# Antibody Fv variants against a MIP18 family-like protein

Target, a betaproteobacterial MIP18 family-like domain-containing protein (possibly one domain of it): MTKEAAAASDRSALDEEQVRDVLRQVIDPEVGRDIVSLGLVYRVEVAPGSLVIEMTMTSPACPMGDMIVDDVHAALARVLPDTIGPDIRLVWEPPWNPSMMDEATKQHFGWTPE

Starting Fv: VH: QVQLVQSGAEVKKPGASVKVSCKASGYTFTSQNINWMRQAPGQGLEWMGWISDVSGYTTYADKFQGRVTFTLDTSISTAYMELSRLRSDDTAVYYCARLPGGDDFVTALAIWGQGTLVTVSS VL: DVVMTQSPLSLPVTLGQPASISCRSSQSLPEILGIIYLHWYLQKPGQSPQLLIYEVSKRFSGVPDRFSGSGSGTDFTLKISRVEAEDVGVYYCMQRQQGRSTFGQGTKLEIK

Binder residues carry HC (heavy chain) or LC (light chain), and unprefixed residues belong to the target. Numbering runs sequentially along each chain. All structures and binding outcomes here were computed, not measured.

In the starting model, CDR-H2 lay against the acidic helix bearing D66, M67, D70 and D71. CDR-L3 and CDR-H3 hydrogen-bonded to the loop spanning P29 to R33. CDR-L1 and CDR-H3 also covered a patch that included W96, H108 and F109. Each round mutated the incumbent, the best design up to that point.

1. The first round combined HC S55H and HC Y57R. The serine had touched D70 and hydrogen-bonded to D71 through both side chain and backbone, while the tyrosine lay against D66 and M67. Predicted binding was far weaker, and the starting design stayed. The variant could not be placed reliably. Crowding at D71 or lost aromatic packing may have contributed, but the effects were not separable.

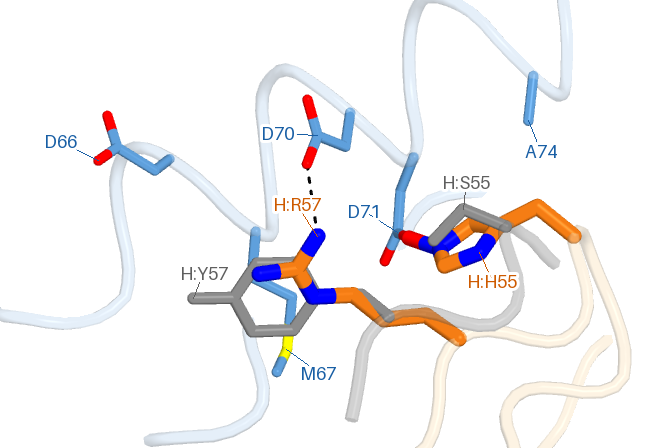
HC S55H and HC Y57R near D66, M67, D70 and D71, with old side chains gray, new ones orange and target residues blue. These views use one predicted model apiece and draw its polar contacts as dashes; the text follows the consensus of the predictions, so the two can differ.

2. LC Y37F removed the hydroxyl from a CDR-L1 tyrosine that rested on V31. Predicted binding was essentially unchanged, so the tyrosine stayed. Phenylalanine kept the V31 contact, suggesting that the ring was enough to make it.

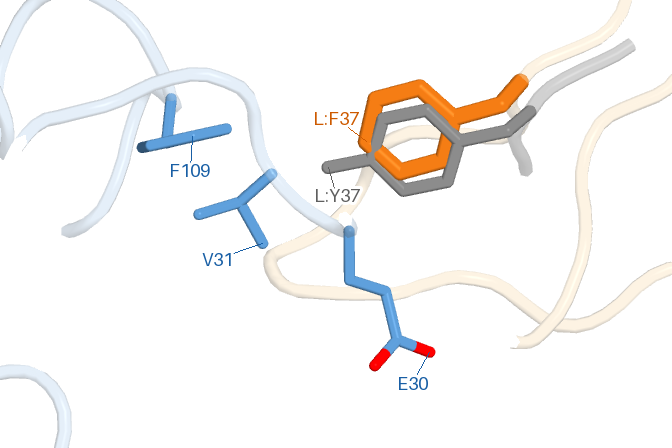
LC Y37F beside E30, V31 and F109.

3. HC V54W was paired with HC S55D. The valine had contacted D71, A74 and A75, its backbone bonding to R78, and the serine had bonded to D71. The pair was predicted to bind far worse and was dropped. No dependable pose emerged. Aspartate may have been repelled by D70 and D71, or tryptophan may have been too bulky.

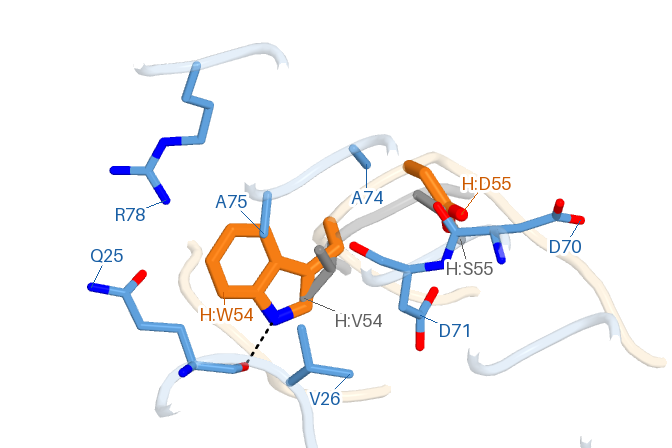
HC V54W and HC S55D with D70, D71, A74, A75 and R78.

4. HC F105L replaced a CDR-H3 ring that sat against R33, A104, T105 and H108. Predicted binding weakened, and the incumbent stood. The new contacts were uncertain, but leucine plausibly covered this surface less well than a broad, flat ring.

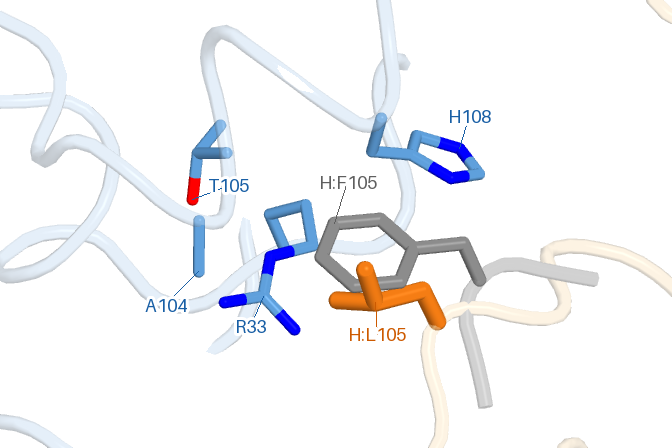
HC F105L among R33, A104, T105 and H108.

5. HC D53P and HC G102P put prolines into CDR-H2 and CDR-H3. The aspartate had only grazed R78, and the glycine backbone had hydrogen-bonded to R33. The variant was predicted to bind better and became the incumbent. Both contacts persisted, so they did not explain the gain. Stiffer loops or one less negative charge near the acidic helix might have helped, but neither mutation was tested alone.

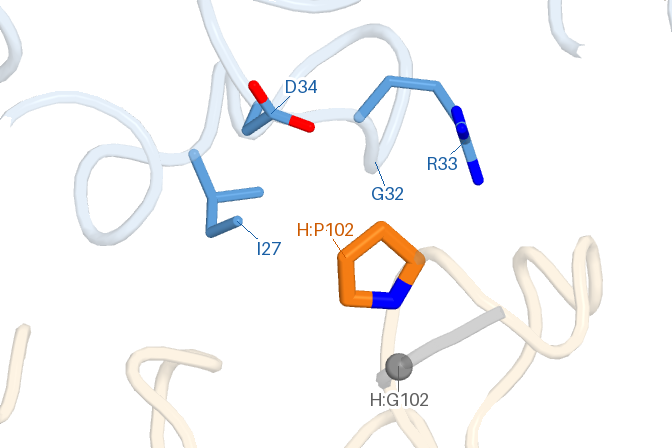
HC G102P near I27, G32, R33 and D34.

6. HC V54M lengthened a residue that now touched D71 and bonded to R78 through its backbone. Predicted binding was about level, and valine was retained. Methionine reached Q25, D71, A74 and A75 but lacked the R78 bond, so the gains and the loss may have cancelled.

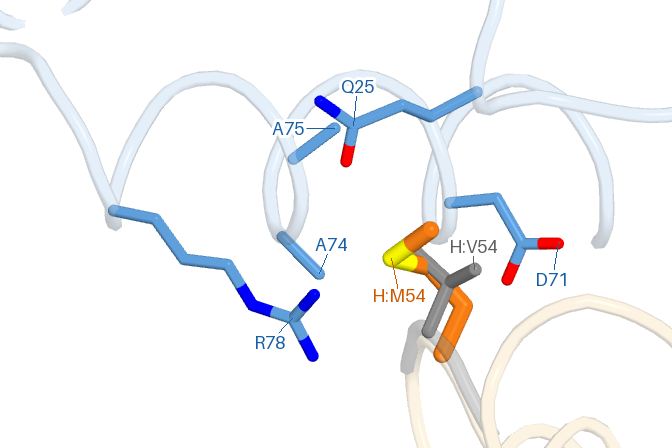
HC V54M with Q25, D71, A74, A75 and R78.

7. HC F105L was combined with LC Q98G in CDR-L3. The phenylalanine had contacted R33, A104 and H108, while the glutamine touched P63 and made a backbone hydrogen bond to E30. The pair was predicted to bind worse and was set aside. Leucine met only H108, through packing and a backbone bond. Glycine kept the E30 bond but lost P63, and LC Y37 gained contact with V31. Reduced packing at either mutated site could have been responsible.

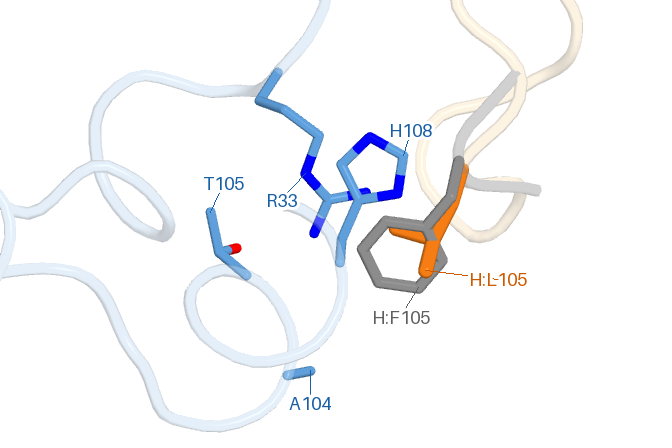
HC F105L beside R33, A104, T105 and H108.

8. HC S55L changed only the serine that touched D70 and hydrogen-bonded to D71. Predicted binding was much weaker, and serine stayed. No trustworthy pose was obtained. Leucine cannot replace the hydroxyl's bond and, like histidine and aspartate earlier, is larger than serine, which suggested a tight polar site.

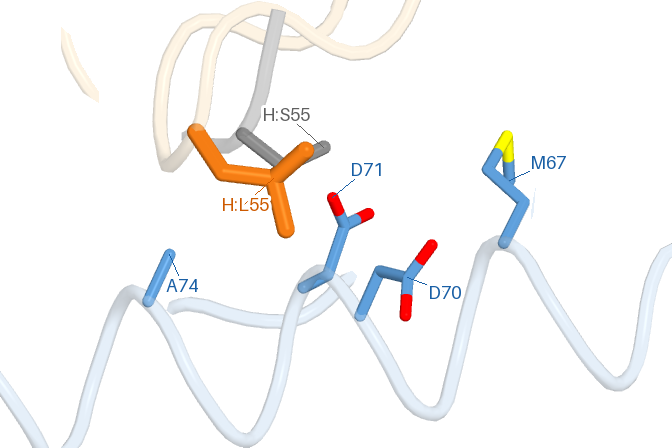
HC S55L near M67, D70, D71 and A74.

9. LC Y37F was tried on the proline-bearing incumbent, where the tyrosine only brushed E30, V31 and F109. Predicted binding was stronger, and the mutation was carried forward. Phenylalanine made just marginal contact with E30 and V31, leaving the gain unexplained. The contrast with round 2 suggested that its effect depended on the rest of the design.

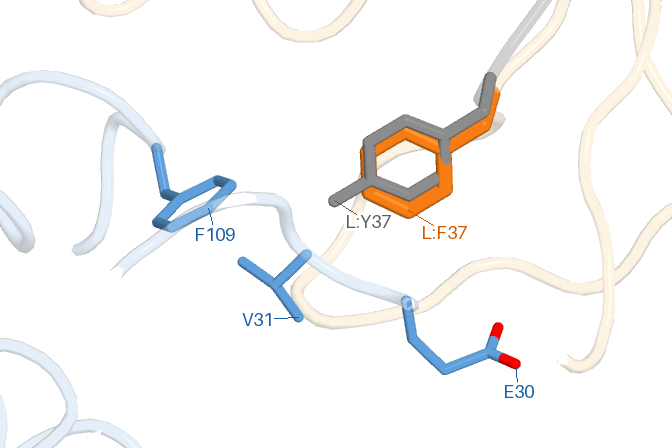
LC Y37F with E30, V31 and F109.

10. HC Y57I replaced the tyrosine lying on D66 and M67. The variant was predicted to bind far worse and was not kept. Isoleucine touched M67 and D70 instead, and HC S55 lost its D70 contact and its backbone bond to D71. The tyrosine probably helped seat this part of CDR-H2 on the helix.

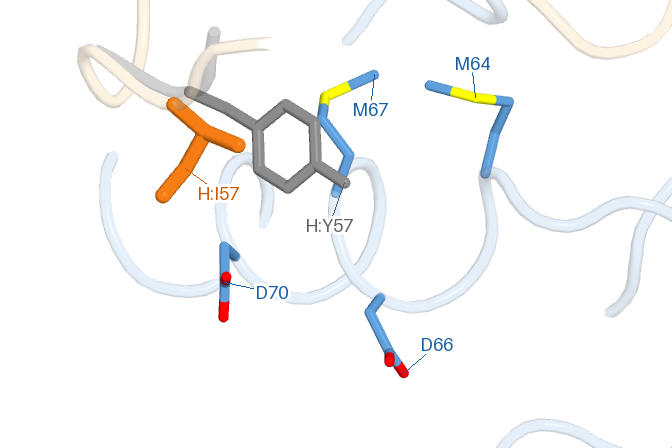
HC Y57I near M64, D66, M67 and D70.

11. HC Y57L came with HC T107V in CDR-H3. The tyrosine had covered D66 and M67, while the threonine scarcely reached V31 and H108. Predicted binding was far weaker, leaving the incumbent in place. The model gave no reliable arrangement. Losing the tyrosine was a plausible cause given round 10, although the valine's share was unknown.

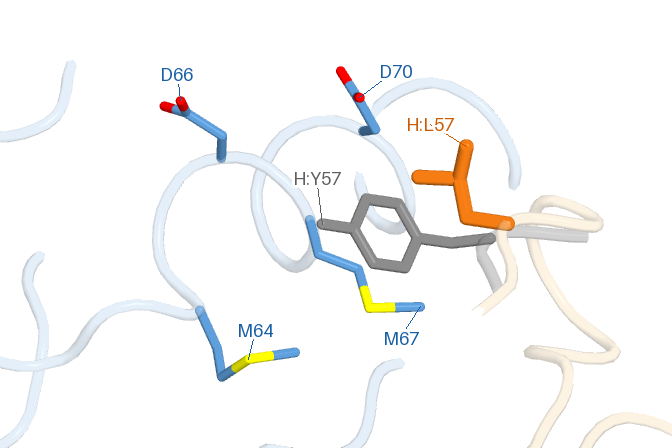
HC Y57L with M64, D66, M67 and D70.

12. HC F105L was applied alone to the current incumbent, whose phenylalanine contacted R33, A104 and H108 and made a backbone bond to H108. Predicted binding was weaker, and phenylalanine remained. Leucine preserved both H108 interactions but lost R33 and A104, suggesting that the ring was needed to span the target's loop and helix.

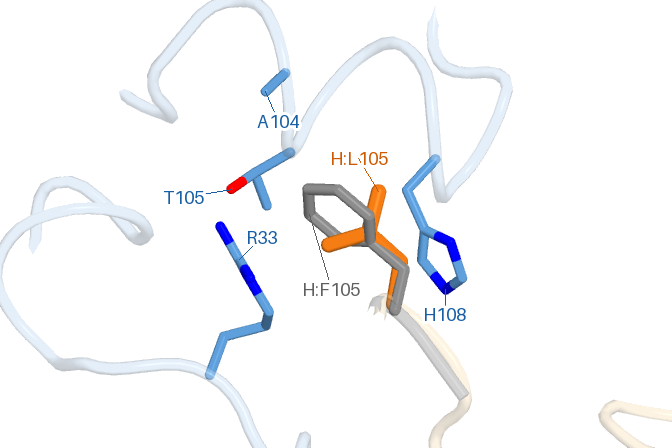
HC F105L near R33, A104, T105 and H108.

13. LC F37N put a small amide in place of a ring that lightly touched E30 and V31. It was predicted to bind worse and was discarded. Asparagine hydrogen-bonded to the E30 backbone and HC T107 gained contact with V31, but LC R96 and LC Q98 lost their bonds to E30. The new interactions apparently did not make up for the missing ring and bonds.

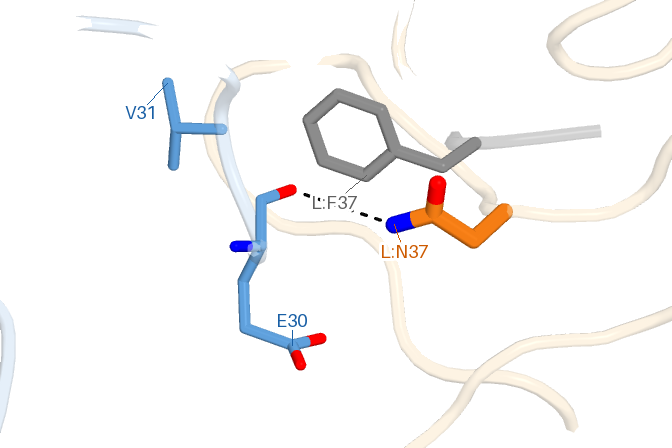
LC F37N beside E30 and V31.

14. LC L33I altered a CDR-L1 leucine nestled against W96, P98 and F109. Predicted binding strengthened, making this the incumbent. Isoleucine kept W96 and F109 and exchanged P98 for M101. HC F105 also picked up T105, and HC T107 reached F109. The different branching may have let both loops settle more closely on this patch.

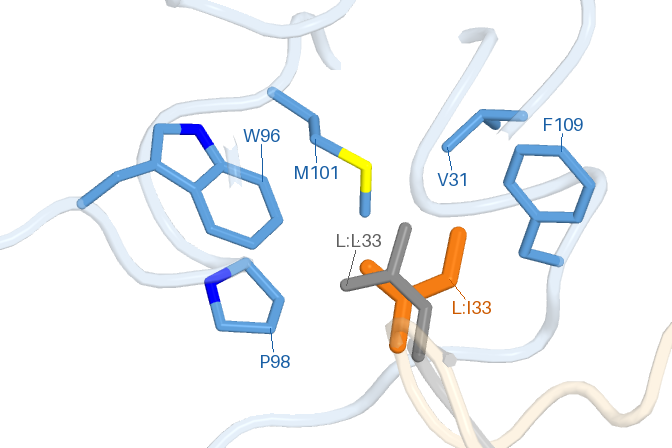
LC L33I among V31, W96, P98, M101 and F109.

15. LC R96N shortened the CDR-L3 arginine that hydrogen-bonded to the backbone of P29 and E30. The variant was predicted to bind much worse, and arginine stayed. Its pose was unresolved. Asparagine probably lacked the reach for those bonds, and it removed a positive charge near E30.

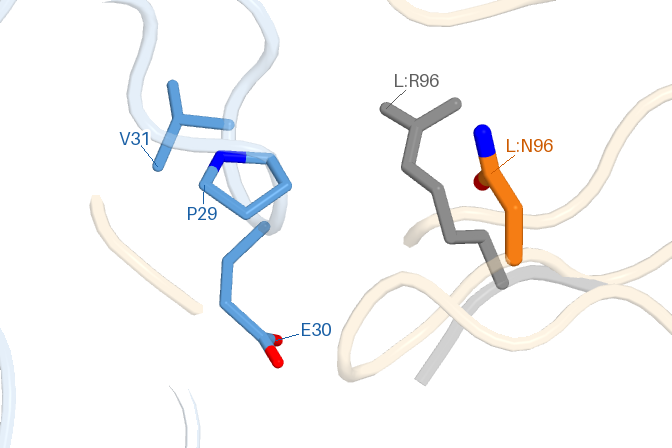
LC R96N, overlaid on the earlier design's pose, with P29, E30 and V31.

16. LC F37N was tested on the incumbent carrying LC I33, where the ring rested on V31. Predicted binding was weaker, and the mutation was rejected. Asparagine again bonded to the E30 backbone, while HC T107, LC I33 and LC I35 gained contact with V31. However, HC Q32 lost its bond to the G32 backbone, HC W50 lost P29, and HC T107 lost F109. As in round 13, replacing the ring seemed to unsettle contacts around the target loop.

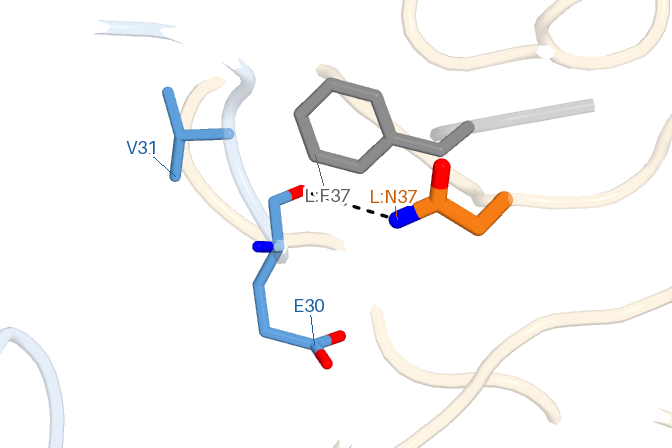
LC F37N with E30 and V31.

The best design came from round 14 and carried HC D53P, HC G102P, LC L33I and LC Y37F. It was predicted to bind far better than the start, with a confidently modelled interface.

Final Fv: VH: QVQLVQSGAEVKKPGASVKVSCKASGYTFTSQNINWMRQAPGQGLEWMGWISPVSGYTTYADKFQGRVTFTLDTSISTAYMELSRLRSDDTAVYYCARLPGPDDFVTALAIWGQGTLVTVSS VL: DVVMTQSPLSLPVTLGQPASISCRSSQSLPEIIGIIFLHWYLQKPGQSPQLLIYEVSKRFSGVPDRFSGSGSGTDFTLKISRVEAEDVGVYYCMQRQQGRSTFGQGTKLEIK

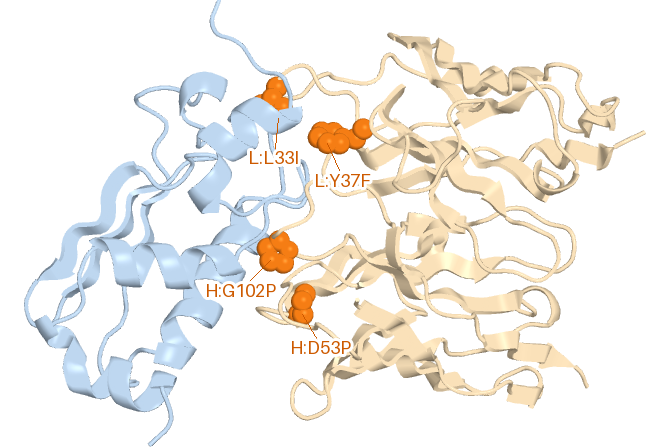
The whole final complex, with the target pale blue, the binder pale orange and side chains that differ from the start as orange spheres.

Along the acidic helix, the predictions favored a small hydrogen-bonding serine at HC 55, facing D71, and tyrosine at HC 57, over D66 and M67. HC 54 accepted valine or methionine. At the P29 to R33 loop, they favored the long, positive arginine at LC 96 and an aromatic ring at LC 37, preferably phenylalanine once the prolines were present. Across the W96 to F109 patch, they preferred phenylalanine at HC 105 and isoleucine at LC 33. Prolines at HC 53 and HC 102 were supported only as a pair.

The predictions argued against larger residues at HC 55, aliphatic replacements for the rings at HC 57 and HC 105, and asparagine at LC 96 or LC 37, even though the latter formed a hydrogen bond of its own.